Q: The target is cyclic pyranopterin monophosphate synthase MoaC from an Elusimicrobiota bacterium, possibly just one domain: MIDISKKKITKRRAVAEGIIILTPQIINDIKNKKVPKGDVLSFAESAALLAVKNTPNVLPHCHPVKITKAKLNFEIKNDSIKVSCEVEGFDRTGFEMEALYGVAVSLLTIYDMCKVYKKEIKISQIYLKEKSK

The starting binder is a nanobody: QVQLQESGGGLVQAGGSLRLSCAASGTISSDYSMGWYRQAPGKEREFVATIFSRGSTLYADSVKGRFTISRDNAKNTVYLQMNSLKPEDTAVYYCAVLLHTYGDTYTSELYWGQGTQVTVSS

Backbone model:
């Protein structure tokens, strides 16, 4: 881990985004709660929030950080879902990895819950949209 | 608005069991998740368990195999069966409700109960 002992504690914010490609059938079933494994987006939201808080235990070079806000948003398109993960807090380092990992886990959760349809599913993008301090 | 009432907390010896209950009122639809969080003195509030509207569950690693979440949709009530309790389970346990909104965007809103104390003595 990089030594951050000389960095100031400041309010910091990061937003990450990602996209999963599905089918119109799967999208319809998600919206109408017909997916056999259960509530796809609410489960993905919860899994992502756990992932955000667990990031330093999974990524060995990440410092434990003091997070005060984590928020997931899922934009539903005809054949895809775009997830965003916003993380805020007060710390000596930023939250970009927490935001990215939250997105990654939410997309993996959607993938896992929708793979029962035996269709091609593709996580197409995971990227940092925004950071500030 | 959602009002939450927890019950079932108390003092128990290590290895013992407790069952927490949380009743929700004012809920507009059945499209919500219910769950439990806990906060020990001097620590941040941490996730314990969630049960989703269609009955799937999610647990924190620290409680898997020991705690069981269930819900009674007719009563809008969630239960947390806590077995093999340890002193580190000592905390205030908060019921939580996540109201889900579906449209072109999915989002949620989190509501908290007032908490119930669980104390596990060695």
């Amino acid at each position: 881990m990089i030594d951050i002992s000389k960095k100031k504690i400041t309010k910091r914010r990061a937003v990450a985004e990602g996209i999963i490609i599905l089918t119109p059938q799967i999208i319809n079933d998600i919206k109408n709660k017909k997916v056999p494994k259960g509530d796809v987006l609410s489960f993905a939201e919860s899994a992502a929030l756990l992932a955000v808080k667990n990031t330093p235990n999974v990524l060995p070079h990440c410092h434990p950080v003091k997070i005060t806000k984590a928020k997931l948003n899922f934009e539903i398109k005809n054949d895809s879902i775009k997830v965003s993960c916003e993380v805020e807090g007060f710390d000596r380092t930023g939250f970009e990895m927490e935001a990215l990992y939250g997105v990654a886990v939410s997309l993996l959760t959607i993938y896992d819950m929708c793979k029962v349809y035996k269709k091609e599913i593709k996580i197409s993008q995971i990227y940092l949209k925004e950071k500030s301090k | 608005q959602v009002q939450l009432q927890e019950s079932g907390g108390g003092l128990v010896q290590a290895g013992g069991s407790l069952r927490l209950s949380c009743a929700a009122s004012g809920t507009i639809s059945s499209d919500y998740s219910m769950g439990w969080y806990r906060q020990a003195p001097g620590k941040e509030r941490e996730f314990v368990a969630t049960i989703f509207s269609r009955g799937s569950t999610l647990y924190a690693d620290s409680v898997k195999g020991r705690f069981t979440i269930s819900r009674d949709n007719a009563k809008n009530t969630v239960y947390l069966q806590m077995n093999s309790l340890k002193p580190e389970d000592t905390a205030v346990y908060y019921c939580a409700v996540l109201l889900h909104t579906y449209g072109d965007t999915y989002t949620s809103e989190l509501y908290w109960g007032q908490g119930t104390q669980v104390t596990v003595s060695s």

How does it sit?

A: Every structure and outcome here is predicted rather than measured. Numbering runs sequentially along each chain, not by an antibody scheme.

In the binder's CDR2, S53 and R54 hydrogen-bond to the target loop around D39, while F52 and L58 lie against the helix that follows. In CDR3, D104 and Y106 pair their backbones with the target strand at I76 and F74. CDR1's D31 forms a salt bridge with target K33, and framework F47 rests on target L50.

Q: What does F52I/H100L do in the binder?

A: F52 contacts target D39, S42, F43 and S46, and binder H100 also meets target S42. The mutant is computed to be strongly unfavorable and cannot be placed reliably. The flat rings may fit this surface better than branched side chains, but neither change is isolated.

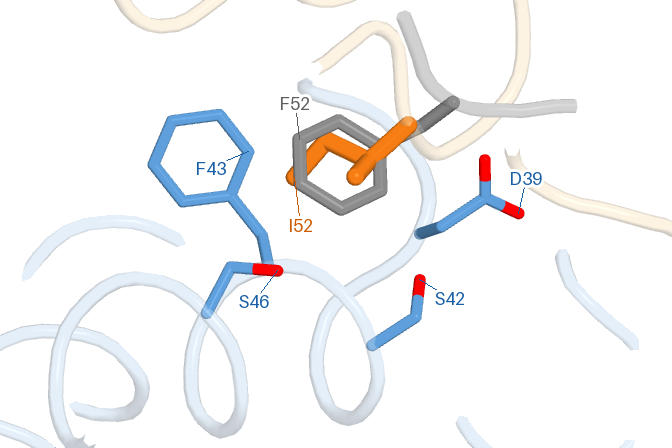
F52I laid onto the earlier pose by target D39, S42, F43 and S46, with the old side chain gray, the new orange and target residues blue. In every panel, a dashed line is a polar contact in that particular model; some don't hold up in repeat predictions, and the text doesn't count them.

Q: What about R54D?

A: R54 hydrogen-bonds to the target backbone at K33, V35 and G38, and its own backbone bonds to target D39. Aspartate is computed to be very unfavorable, leaving the pose uncertain. It probably cannot replace arginine's reach and hydrogen-bond donors, and target D39 may repel it.

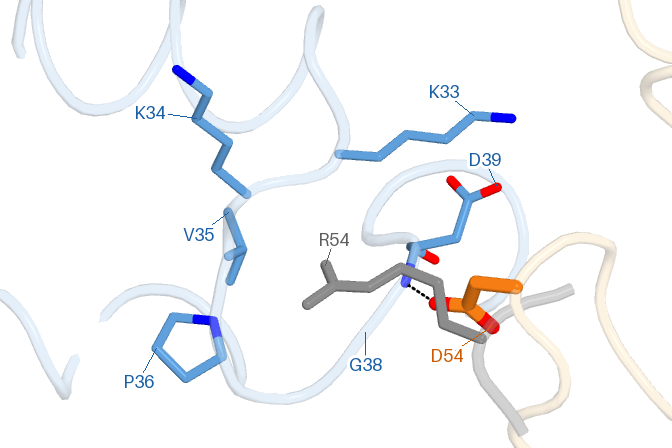
R54D beside target K33, V35, G38 and D39.

Q: And D31N/R54D?

A: This alters both the salt bridge to target K33 and the arginine holding that loop. The pair is computed to be highly unfavorable, with no dependable placement. R54D alone could account for that.

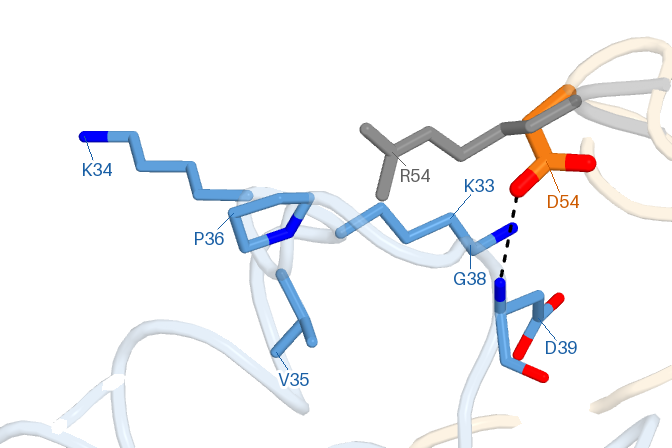
R54D with target K33, V35, G38 and D39.

Q: How does R54N compare?

A: The same loop-binding arginine becomes a neutral amide. This too is computed to be strongly unfavorable, without a trustworthy pose, so introducing negative charge seems not to be the whole problem.

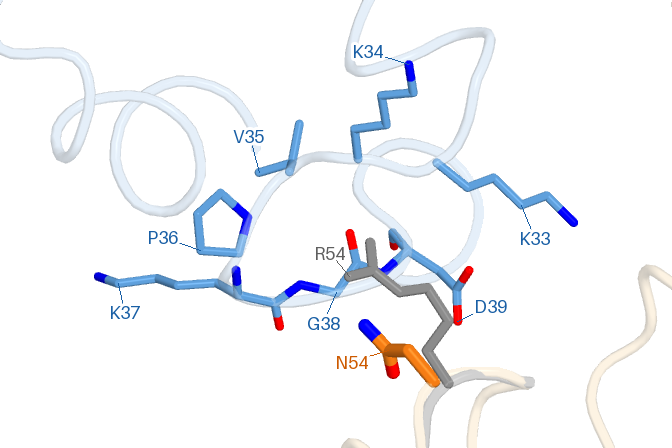
R54N laid onto the earlier pose, beside target K33 through D39.

Q: What happens with G103N?

A: G103 in CDR3 only grazes target K31 and I76. Yet the change is computed to be very unfavorable, and the pose is unresolved. Contacts don't explain this; the loop may need a backbone shape that glycine adopts easily.

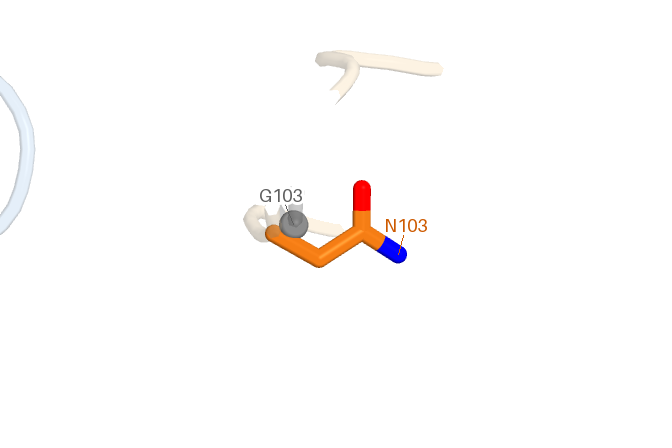
G103N, with no target residue near enough to draw.

Q: And S53V?

A: S53 bonds to target D39 through both backbone and side chain. Valine is computed to be sharply unfavorable, with no reliable pose. It has no hydroxyl to offer the carboxylate, and its branching may crowd the site.

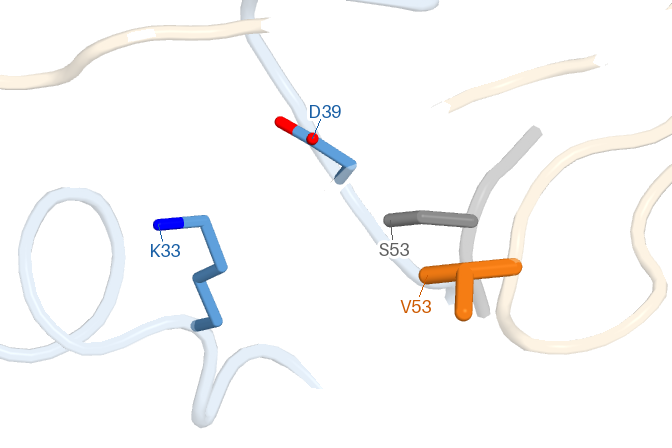
S53V near target K33 and D39.

Q: What of D31N/T107S?

A: D31 pairs with target K33, while binder T107 just brushes target N73. Together the changes are computed to be strongly unfavorable, leaving placement doubtful. Losing the salt bridge is a plausible cause, though T107S may contribute.

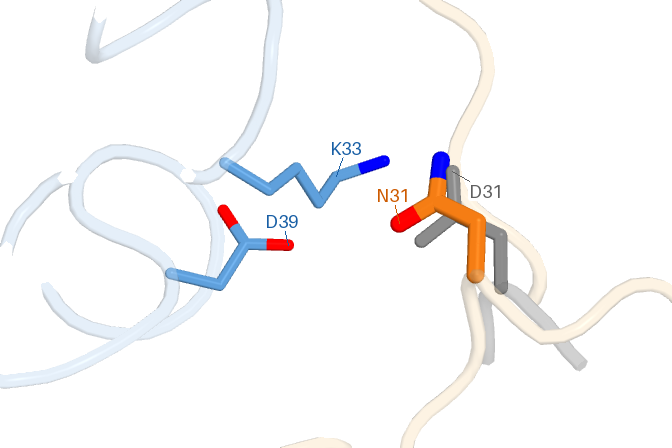
D31N near target K33 and D39.

Q: What does L98R do?

A: L98 in CDR3 has no consistent contact with the target. The change is computed to be strongly favorable, and this becomes the best design so far. R98 lies against target E45 and forms a salt bridge with it, suggesting that a long, positive side chain engages an acid that leucine could not.

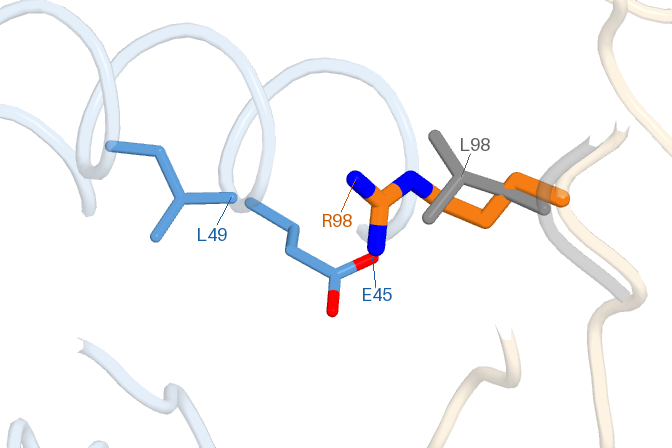
L98R with target E45 and L49.

Q: With L98R carried forward, how does T105S/Y106I fare?

A: T105 skims target N73, F74 and E75. Binder Y106 nestles among target L41, S42, E45 and F74, hydrogen-bonding to E45 and the F74 backbone. The mutant is computed to be very unfavorable and has no clear pose. Loss of the aromatic ring is the likelier cause, though the changes are not separated.

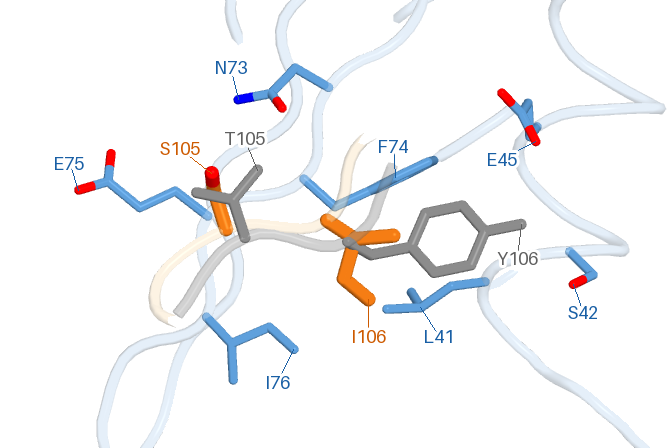
T105S/Y106I with target L41, S42, E45 and N73 through I76.

Q: And R54H/Y106V?

A: R54 holds the target loop at K33, V35 and D39, while binder Y106 spans the target's helix and strand. Replacing both is computed to be highly unfavorable, with placement uncertain. Either shorter side chain might fail to reach its partners.

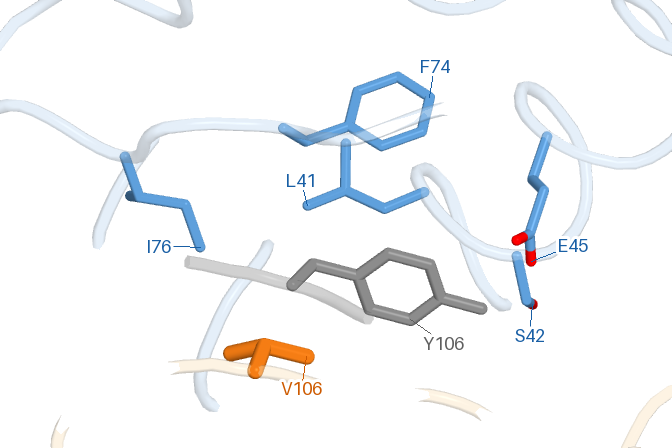
Y106V laid onto the earlier pose, by target L41, S42, E45 and F74.

Q: What does R54D do with R98 present?

A: R54 still bonds to the backbone of target K33 and V35. The change is again computed to be strongly unfavorable, although a pose now emerges. Binder D54 bonds to the backbone of target D39, and binder Y102 gains a bond to that residue, but binder S53 loses its bonds there. The arginine may therefore also help position its neighbor.

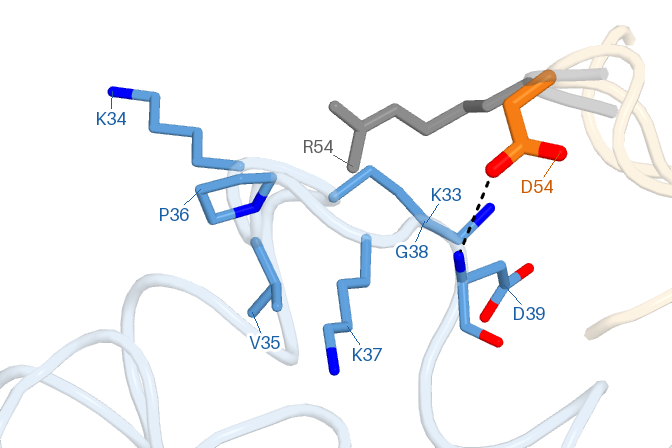
R54D alongside target K33 through D39.

Q: How about Y106E?

A: The tyrosine sits against target L41, S42, E45 and F74. Glutamate is computed to be severely unfavorable, giving no dependable pose. It probably sacrifices ring packing while putting negative charge beside target E45.

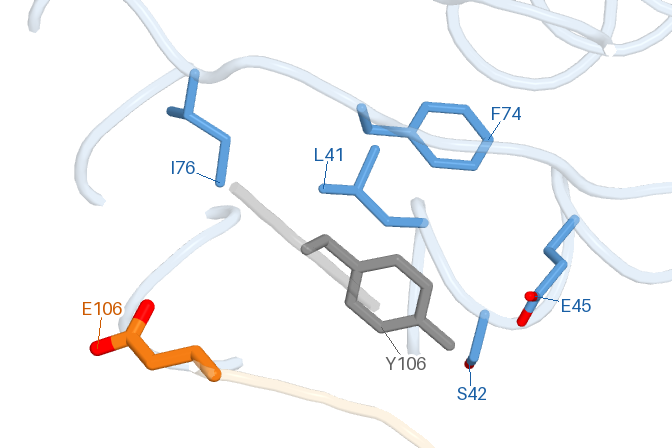
Y106E laid onto the earlier pose, by target L41, S42, E45 and F74.

Q: And T105M?

A: T105 makes only glancing contact with target N73, F74 and E75. Methionine is computed to be roughly neutral and is not kept. It lies more fully against those residues, so added contact alone need not improve a design.

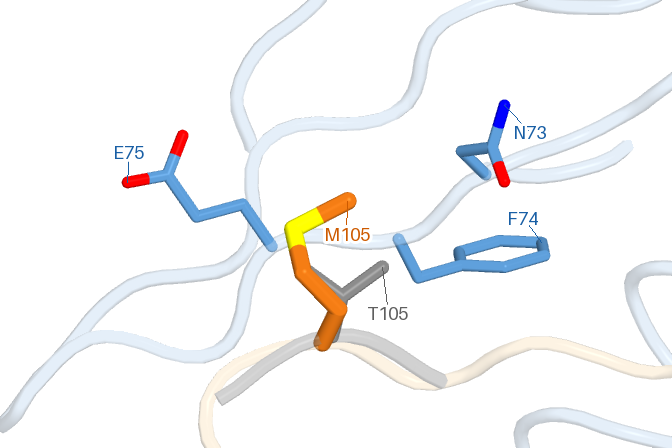
T105M against target N73, F74 and E75.

Q: What does S56R do?

A: S56 in CDR2 bonds to the backbone of target K37 and touches target F43. The computed effect is negligible, so serine stays. Arginine makes the same contacts, and its charge apparently adds little here.

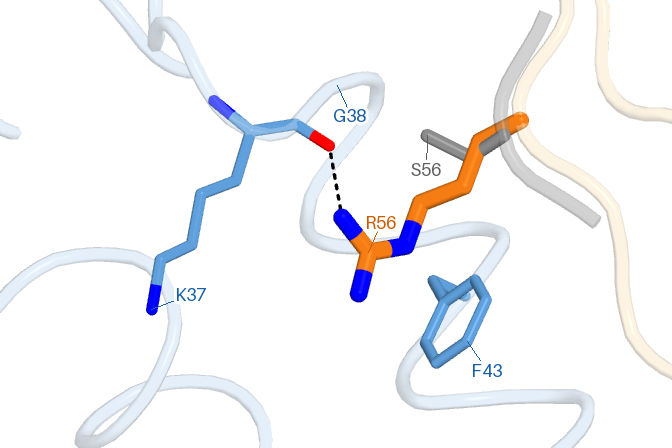
S56R near target K37, G38 and F43.

Q: What about S56N/Y102W?

A: S56 has those same partners, and Y102 in CDR3 leans on target K33 and L41. The pair is computed to be favorable and joins L98R in the best design so far. N56 keeps serine's contacts, while W102 meets target I30, K31, L41 and I76.

Elsewhere, binder S53 and H100 gain hydrogen bonds to target K33 and S42 respectively, binder T105 settles against target N73, and binder Y106 loses its bond to target E45. The larger ring plausibly covers a hydrophobic patch better, but neither change can take sole credit.

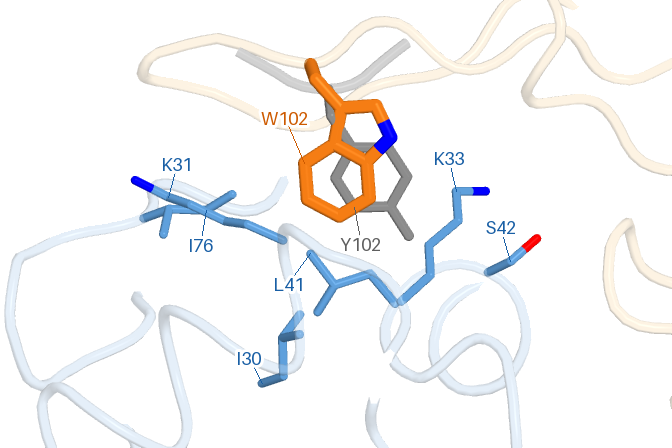
Y102W among target I30, K31, K33, L41 and I76.

Q: From there, what does Y106W/T107I do?

A: Y106 now contacts target L41 and F74, and binder T107 hydrogen-bonds to target K71 and N73. The mutant is computed to be about neutral and is not adopted. W106 keeps the backbone pairing and adds contact with target S42 and E45, but binder I107 has no steady partner. Binder N56 also loses its bond to target K37, and binder T105 its contact with target N73. Gains and losses may cancel.

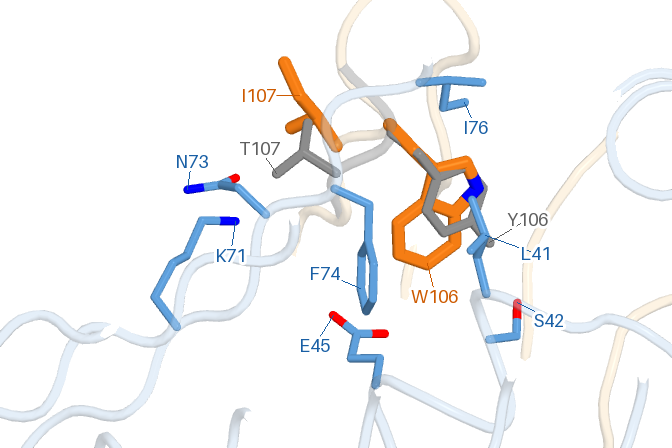
Y106W/T107I with target L41, S42, E45, K71, N73 and F74.

Q: And S108F?

A: S108 hydrogen-bonds to target E45 and, through its backbone, to target K71. Phenylalanine is computed to be strongly unfavorable. The ring touches target S42, E45 and F74, but serine's bonds disappear, as do those of binder T107. Binder L58 gains contact with target S46, and binder T105 shifts from target N73 to E75. The bulk probably displaces this stretch of CDR3.

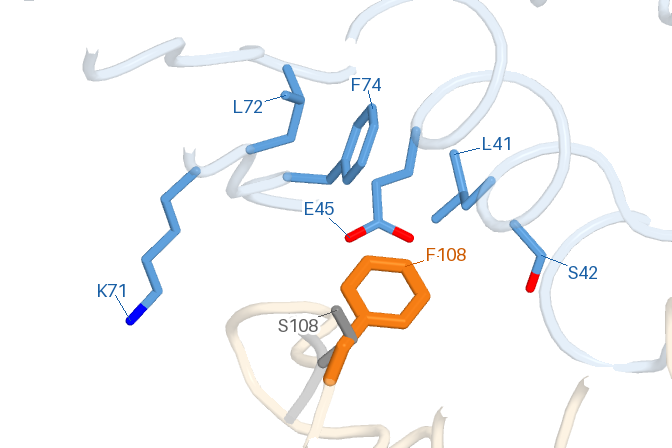
S108F near target S42, E45, K71 and F74.

Q: Which design is best overall?

A: S56N/L98R/Y102W, which is computed to be much more favorable than the start and has a confidently predicted interface: QVQLQESGGGLVQAGGSLRLSCAASGTISSDYSMGWYRQAPGKEREFVATIFSRGNTLYADSVKGRFTISRDNAKNTVYLQMNSLKPEDTAVYYCAVRLHTWGDTYTSELYWGQGTQVTVSS

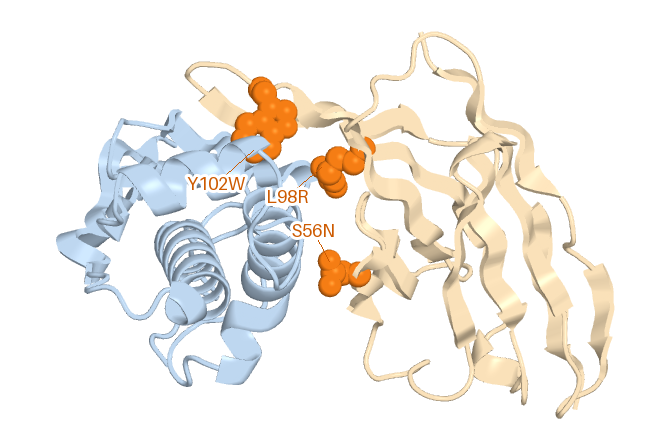
The final complex, target pale blue and binder pale orange, with S56N, L98R and Y102W as orange spheres.

Q: What does this target want from a binder?

A: The predictions favor hydrogen-bond donors facing the target loop from K33 to D39, especially a small hydroxyl at binder position 53 and arginine at 54. In CDR3, they favor glycine at 103, small polar serine at 108, and aromatic rings at 102 and 106 against target L41, I76 and F74. Arginine at 98 is the clearest single gain, although its salt bridge to target E45 is not among the final model's contacts. Binder D31, F52 and H100 look worth keeping, on evidence from paired changes only.

Binder positions 56 and 105 tolerate some variety. The predictions argue against shortening R54, putting an acid or a small branched residue at 106, or trading the serines at 53 and 108 for hydrophobic bulk.